Designing a minibinder against a DUF1367 family protein

The target is a DUF1367 family protein from Pseudomonadota.

Target sequence: MQFDLVKHPGGVFALADDIDLPRINRFKTGLTYTAEIKLSRHPIFHQKMFVFFKFCFSYWAAERLGLDCMDEKSQFDRFRKDLTILAGFYEQTMRLDGTIRTEAKSLSFASMEQEEFESCYSAMINAAIKHVFANTKDQSILNRLQAFF

Starting binder: SKGEEIRNFLKNFLSDEEFLEEAFTPEQIKIGKEVAKKLDSYSDETLEKVLDAIFSVDFEELEKILKQ

In silico complex, binder last:
Amino acid sequence: MQFDLVKHPGGVFALADDIDLPRINRFKTGLTYTAEIKLSRHPIFHQKMFVFFKFCFSYWAAERLGLDCMDEKSQFDRFRKDLTILAGFYEQTMRLDGTIRTEAKSLSFASMEQEEFESCYSAMINAAIKHVFANTKDQSILNRLQAFF
Amino acid sequence: SKGEEIRNFLKNFLSDEEFLEEAFTPEQIKIGKEVAKKLDSYSDETLEKVLDAIFSVDFEELEKILKQ
């Protein structure tokens, strides 16, 4: 079982993505566990995706009424998950009333091979062009998105 | 203007240390803070170079820009 972790001050390792919370909450608080922690093969891929999501979020948020009254970190996390779903990376479960719940997949960008990362990136860019940039034909925006990779 | 849009994005992005800690090292954040202090003095051309370096996660290029 594998999780992406971020080291915080004080020697604490935390989940890189809260999508993984259900998977880790199975472990019992107060018990000692042995883990092997490795530097991700491509930590730069995680960092590139973070910059990409933040760029898209800043553009999306610039014209939205009422956002300055909201918790920015929570809004960014929701935006990132929604874009991930729109890019096609989701899981579905059925609620008790028969309706479908769609959740963003947890993606381990730093552990991806180059081709896998490029495929994921392309899907994310296409979703951003369609849903954030309103199918823009502004070449400056398109060039900048492609320059992420 | 395009230059002011870039400057505003960079100011917001580079100034939020707590937010950046989710993805970046303390050394990278320190470099970003130094760049943020100079953003008002940078030309549009330099702002484009800073933005491109951030998109590439190229903190060596950011340090080079700081020393110019």

All structures and effects on binding described here come from computational prediction, not from laboratory measurement.

1. Problem: What does p.Gln28Ala, in the binder's third helix, do to the starting design? Solution: It is predicted to be harmful. Gln28 hydrogen-bonds to target Gln47, which alanine's methyl group cannot do, and the model no longer places the binder reliably. That polar link probably helps set the orientation. The starting design remains the incumbent, the best so far.

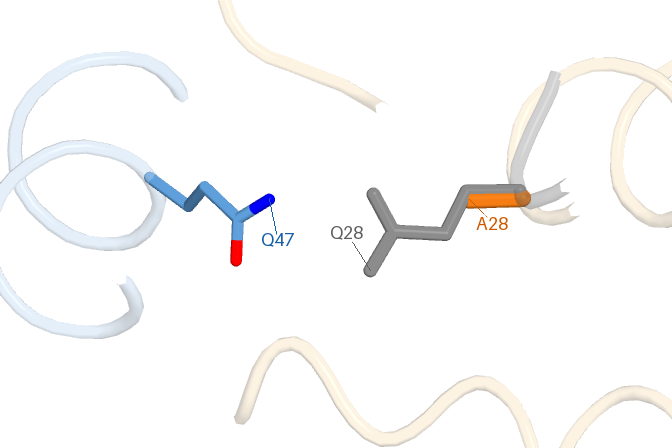
Binder p.Gln28Ala, overlaid on the earlier pose beside target Gln47, with the old side chain gray, the new one orange and target residues blue. Each close-up shows one of several predicted models, with close polar atoms joined by dashes; the text goes by what most predictions agree on, which may be fewer bonds.

2. Problem: How does p.Phe24Gln/Phe55Tyr/Ser56Asp fare, changing the loop after helix 2 along with helix 4? Solution: The calculation strongly disfavors it. In the incumbent, Phe24 rests on target Gln47 and Phe50, binder Phe55 lies against target Val51, Phe55, Arg144 and Phe148, and Ser56 only grazes the target. The variant has no dependable pose. Added polarity may spoil the hydrophobic packing, but no single replacement can be blamed.

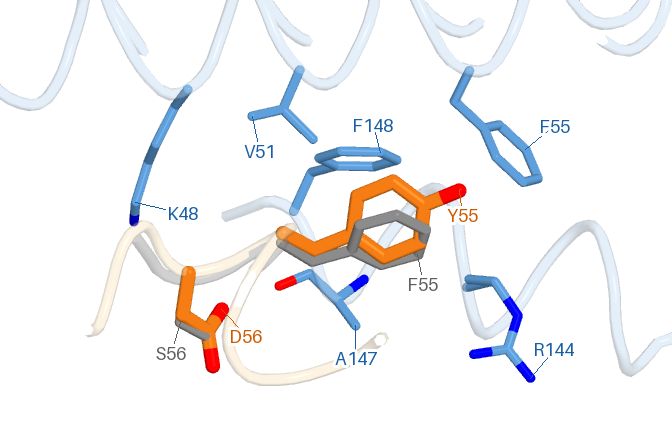
Binder p.Phe55Tyr/Ser56Asp, overlaid on the earlier pose near target Lys48, Val51, Phe55 and Phe148.

3. Problem: What follows from p.Phe13Lys in helix 1? Solution: It is expected to hurt badly. Phe13 sits against target Phe50, Val51 and Lys54, and with lysine the binder's placement becomes uncertain. A positive charge is presumably costly on a greasy patch beside another lysine.

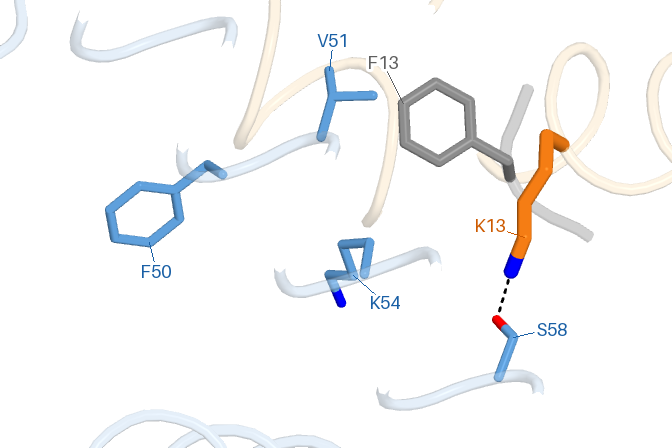
Binder p.Phe13Lys with target Phe50, Val51 and Lys54.

4. Problem: Consider p.Phe24Leu/Phe55Tyr/Val57Ile, in helix 4 and two loops: what happens? Solution: This variant is far inferior by the score. Besides the two aromatic positions from round 2, it alters Val57, which touches target Ile44, Gln47 and Lys48. No trustworthy complex emerges, although the changes look conservative. Tyr55 is common to both rounds, making its hydroxyl a suspect, but both also remove Phe24.

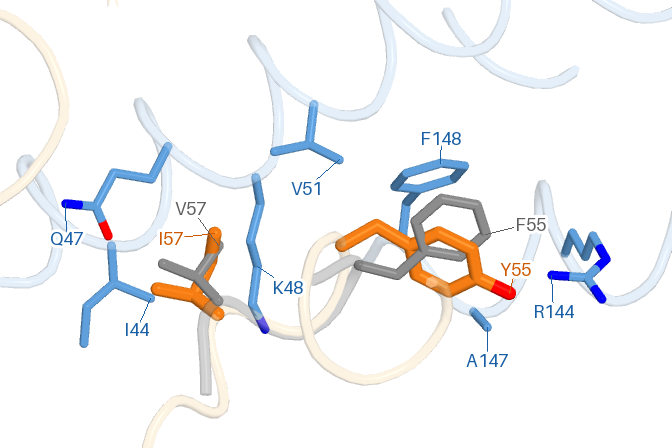
Binder p.Phe55Tyr/Val57Ile with target Ile44, Lys48, Val51 and Phe148.

5. Problem: What is the effect of p.Phe9Lys/Phe13Tyr/Leu51Met, in helices 1 and 4? Solution: The prediction is that it is very harmful. The incumbent sets Phe9 against target Phe55 and Ser58, Phe13 against target Phe50, Val51 and Lys54, and Leu51 against target Arg144. The variant cannot be positioned with confidence. A charge and a hydroxyl on the nonpolar face of helix 1 are plausible causes, though neither is isolated.

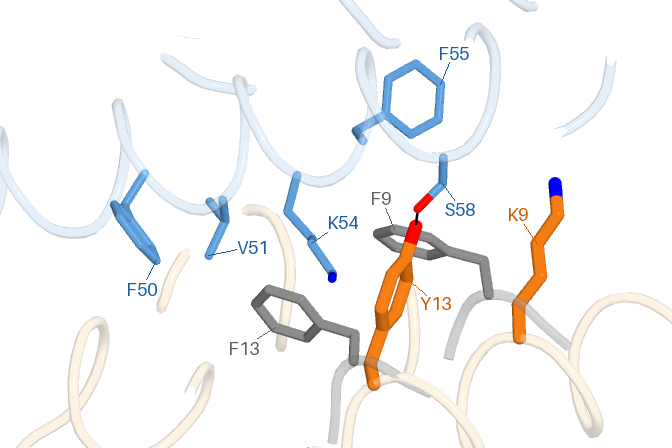
Binder p.Phe9Lys/Phe13Tyr with target Val51, Lys54, Phe55 and Ser58.

6. Problem: How does p.Asp16Asn, in the loop after helix 1, compare? Solution: The calculation favors it. Asp16 holds a negative charge close to target Glu72, whereas the similarly sized, neutral asparagine just brushes that residue. Relief of repulsion is the likely benefit, and binder Glu22 also gains a salt bridge to target Arg80. This variant becomes the incumbent.

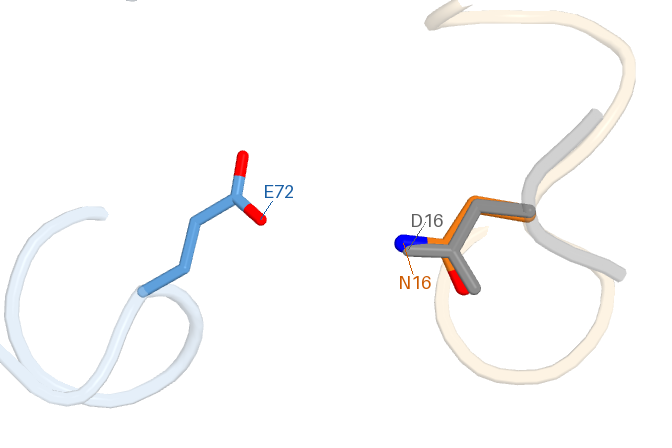
Binder p.Asp16Asn with target Glu72.

7. Problem: What does p.Leu20Phe do in helix 2? Solution: It is predicted to be helpful. Leu20 hardly reaches target Phe50, while the larger ring settles against both Phe50 and Lys54, apparently filling spare room. Binder Phe24 also gains target Val51. The lost contacts, binder Phe9 with target Ser58, binder Phe13 with target Phe50 and the salt bridge from binder Glu48 to target Arg144, seem affordable. Phe20 joins Asn16 in the incumbent.

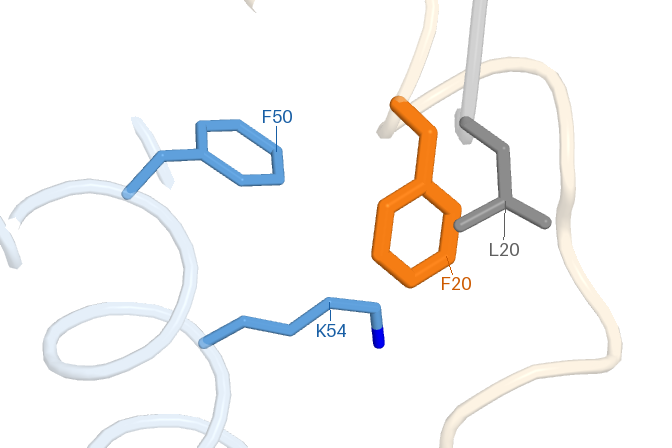
Binder p.Leu20Phe with target Phe50 and Lys54.

8. Problem: And p.Glu48Trp, in helix 4? Solution: By the score, it is inferior. Glu48 has no persistent partner in this incumbent, and tryptophan adds contact with target Ser140, Ile141 and Arg144. Binder Lys2 also gains a salt bridge to target Asp138. However, binder Phe20 leaves target Phe50 and Lys54, and binder Phe24 leaves target Val51. Gains at the edge seem to be bought with central packing, so Glu48 stays.

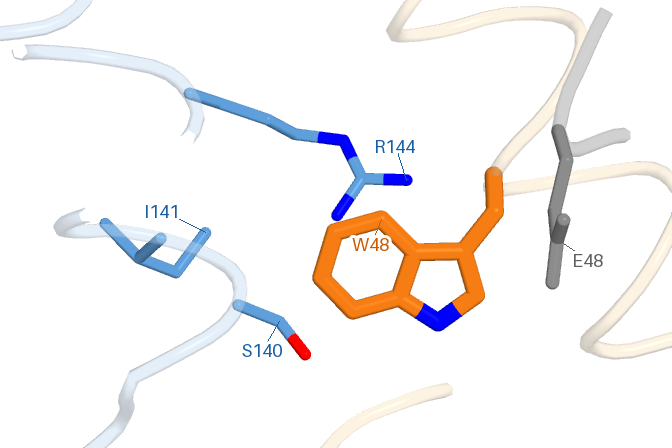
Binder p.Glu48Trp with target Ser140, Ile141 and Arg144.

9. Problem: What comes of p.Phe9Leu/Phe19Trp/Glu48Trp, across helices 1, 2 and 4? Solution: It is expected to hurt greatly. The binder shifts on the target. Position 9 keeps target Phe55 and trades Arg144 for Tyr59, while position 19 keeps target Lys54 and Glu72 and gains Phe57 but loses Lys73 and Phe76. Trp48 lands as in round 8, and binder Phe20 again loses its packing, which casts suspicion on Trp48 without proving it responsible.

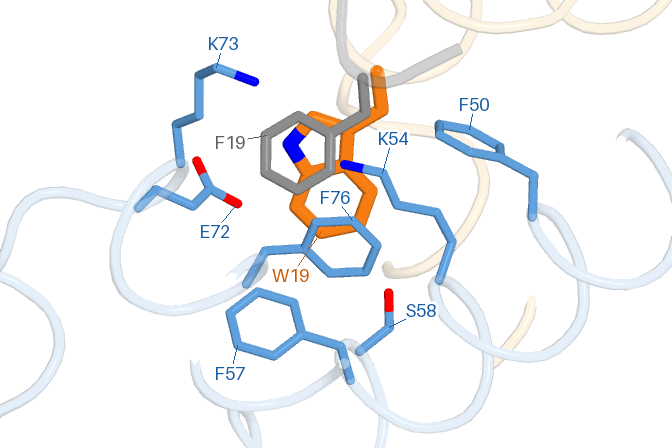
Binder p.Phe19Trp with target Lys54, Phe57, Glu72, Lys73 and Phe76.

10. Problem: What comes of p.Phe9Leu/Phe19Trp/Val57Leu, in helices 1 and 2 and the loop after helix 4? Solution: This combination is superior by the score. Leu9 gives up target Arg144 and nestles against Phe55, Ser58 and Tyr59. The broad ring of Trp19 adds target Phe57 while retaining Lys54, Glu72, Lys73 and Phe76, and the longer Leu57 adds target Ile44 to Gln47 and Lys48. Binder Asn12 gains a backbone hydrogen bond with target Lys54. Fuller surface coverage may explain the gain, but the credit cannot be divided. All three replacements enter the incumbent, although two of them also appear in round 9: context matters.

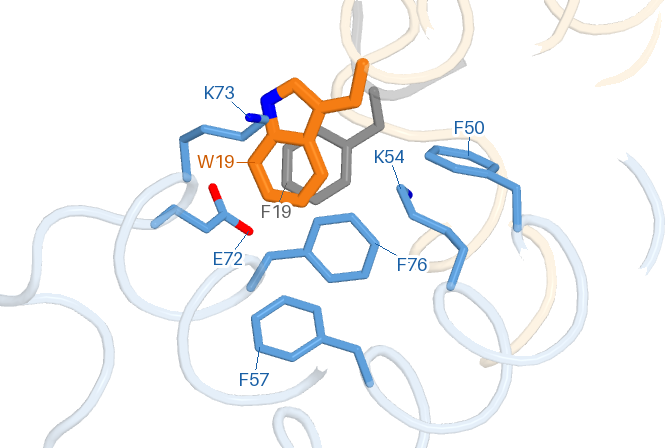
Binder p.Phe19Trp with target Phe50, Lys54, Phe57, Lys73 and Phe76.

11. Problem: How does helix 2 respond to p.Phe20Glu/Glu22Thr/Ala23Ser? Solution: The set is heavily disfavored by the calculation. In the incumbent, Phe20 covers target Phe50 and Lys54, Glu22 hydrogen-bonds to target His46 and pairs with Arg80, and Ala23 fits against target His46, Gln47 and Phe50. The variant finds no convincing placement. Lost packing, a lost charge pair and weaker helix formers could each contribute.

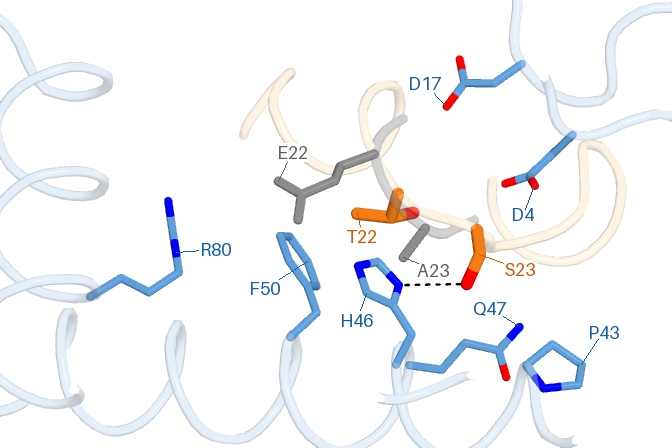
Binder p.Glu22Thr/Ala23Ser with target His46, Gln47, Phe50 and Arg80.

12. Problem: What does p.Leu9Ala do in helix 1? Solution: It is predicted to be severely harmful. Alanine still touches target Phe55 and Tyr59 but loses Ser58, and the backbone hydrogen bonds linking binder Asn12, Phe13 and Ser15 with target Lys54 disappear. New contacts with target Thr136, Ser140 and Ile141 do not compensate. A bulkier hydrophobic side chain, such as leucine or phenylalanine, probably helps seat this helix.

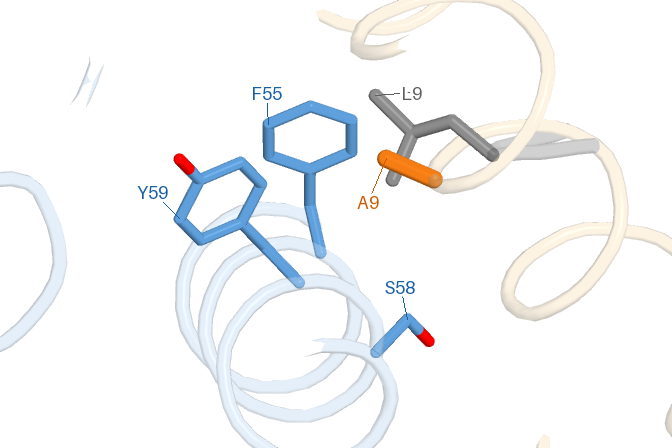
Binder p.Leu9Ala with target Phe55, Ser58 and Tyr59.

13. Problem: How does p.Asn16Asp/Trp19Phe/Phe55Ala fare, in the first loop and helices 2 and 4? Solution: The score rates it far inferior. The incumbent's Asn16 now hydrogen-bonds to target Glu72, Trp19 reaches target Phe57, and binder Phe55 covers target Val51, Phe55 and Phe148. The variant's pose is unreliable. Asp16 and Phe19 coexist in the starting design, so losing the ring at binder position 55 is the leading suspect, though it is not tested alone.

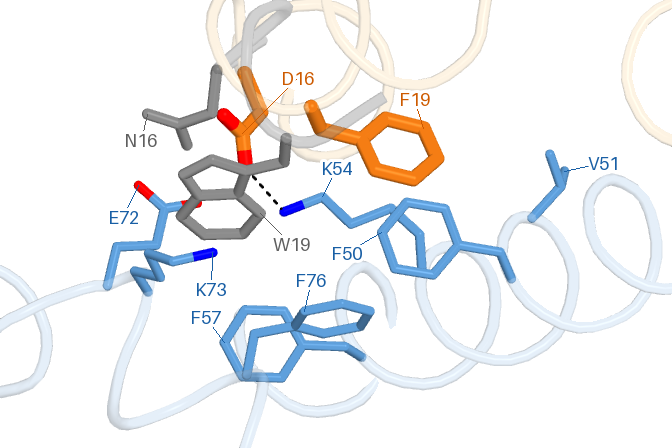
Binder p.Asn16Asp/Trp19Phe with target Lys54, Phe57, Glu72 and Phe76.

14. Problem: What happens with p.Phe24Thr, in the loop after helix 2? Solution: Expect it to hurt a great deal. Phe24 now lies against target Gln47 and Val51, and with threonine the model cannot settle on a complex. A short, partly polar side chain probably leaves that surface poorly covered.

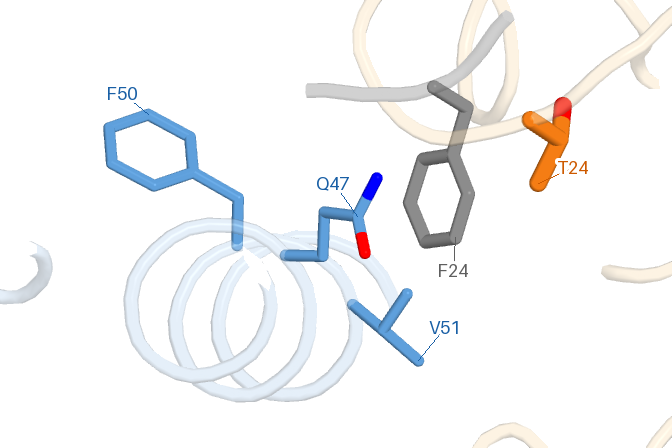
Binder p.Phe24Thr with target Gln47, Phe50 and Val51.

15. Problem: What about p.Phe24Tyr at the same position? Solution: The calculation strongly disfavors it. Tyrosine keeps the ring that meets target Gln47 and Val51, yet gives no credible pose. Size alone therefore seems insufficient, and the hydroxyl may lack room or a partner, though the contacts cannot tell us which.

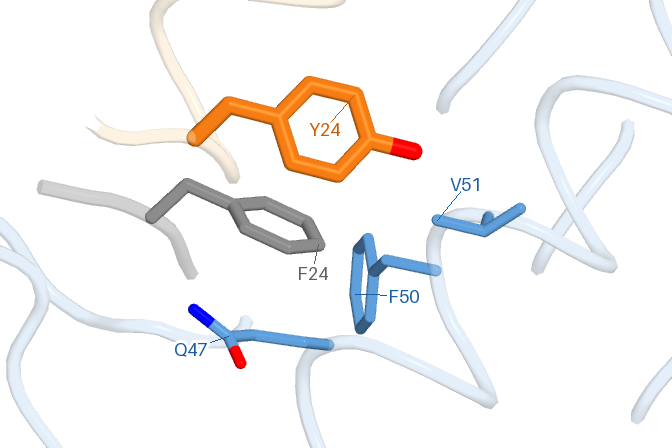
Binder p.Phe24Tyr with target Gln47, Phe50 and Val51.

16. Problem: How does p.Phe24Gln do on its own? Solution: It is predicted to be highly harmful. A flexible amide replaces the flat nonpolar face next to target Gln47 and Val51, probably a poor match, and the placement is again uncertain. This replacement could by itself have accounted for round 2, although the incumbent has since changed.

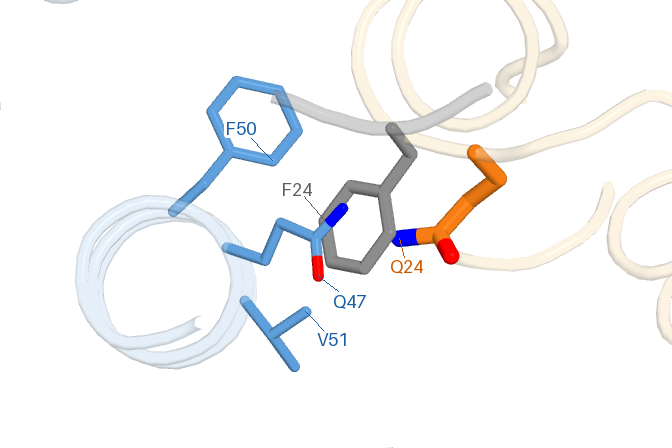
Binder p.Phe24Gln with target Gln47, Phe50 and Val51.

17. Problem: What does p.Phe24Ser give? Solution: By the score, it is markedly inferior. Serine offers little to cover target Gln47 and Val51, and no well-defined complex results. Every single replacement tried here adds polarity, suggesting that the site prefers a wholly nonpolar side chain.

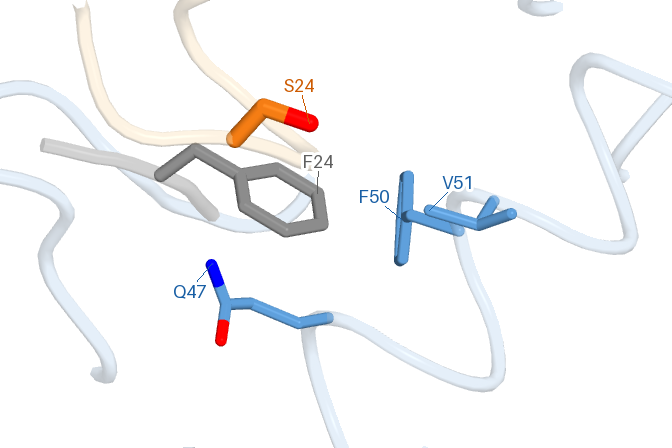
Binder p.Phe24Ser with target Gln47, Phe50 and Val51.

18. Problem: What is the effect of p.Phe13Tyr/Phe24Gln/Leu57Lys, in helix 1 and two loops? Solution: It is expected to hurt substantially. The incumbent's Phe13 lies on target Val51, Lys54 and Phe55, Phe24 on target Gln47 and Val51, and Leu57 beside target Ile44 and Lys48, where another positive charge may be unwelcome. The variant has no reliable placement. Since Gln24 alone does as much, we learn little about the other two replacements.

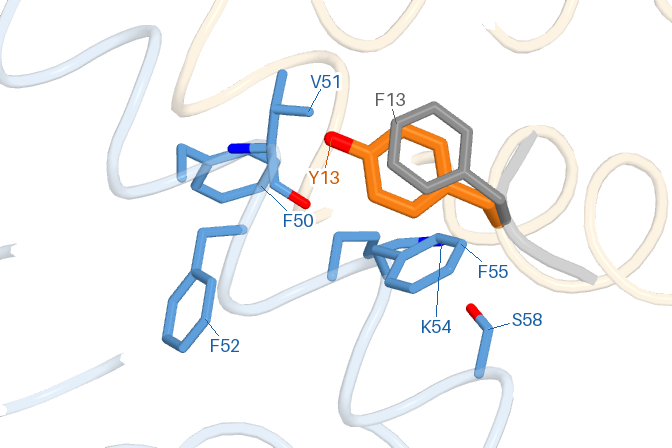
Binder p.Phe13Tyr, overlaid on the earlier pose near target Val51, Lys54, Phe55 and Ser58.

The best design is the incumbent from round 10, carrying p.Phe9Leu/Asp16Asn/Phe19Trp/Leu20Phe/Val57Leu. It is far superior to the start by the score, and its interface is predicted with confidence.

Final binder: SKGEEIRNLLKNFLSNEEWFEEAFTPEQIKIGKEVAKKLDSYSDETLEKVLDAIFSLDFEELEKILKQ

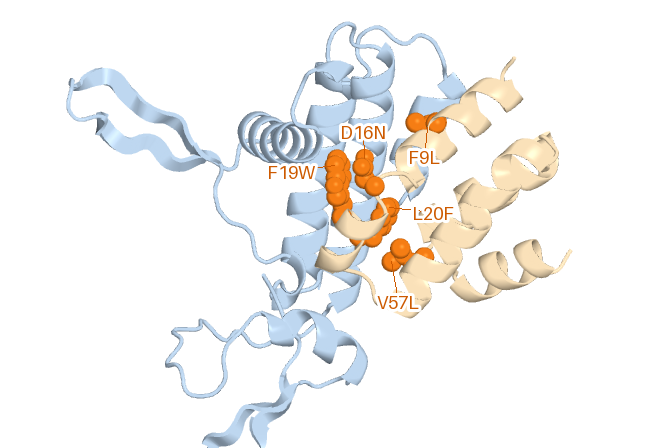
The whole final complex, with the target pale blue, the binder pale orange and side chains that differ from the start as orange spheres.

What does this target want? The predictions favor broad hydrophobic coverage of its helical face around Phe50, Val51, Lys54 and Phe55. On the binder, that means phenylalanine at 13, 20 and 24 and a hydrophobic side chain larger than alanine at 9. Binder Phe55, Trp19 and Leu57 extend the coverage, although their support comes only from combined replacements.

Around this core, the predictions favor matched polar partners: binder Gln28 for target Gln47, and neutral Asn16 for target Glu72. The final model also pairs binder Glu22 with target Arg80, and binder Glu48 and Asp52 with target Arg144. The calculations argue against lysine at binder position 13, polar groups at 24 (even tyrosine's hydroxyl), a negative charge at 16, and tryptophan at 48, whose added contacts come with a loss of central packing.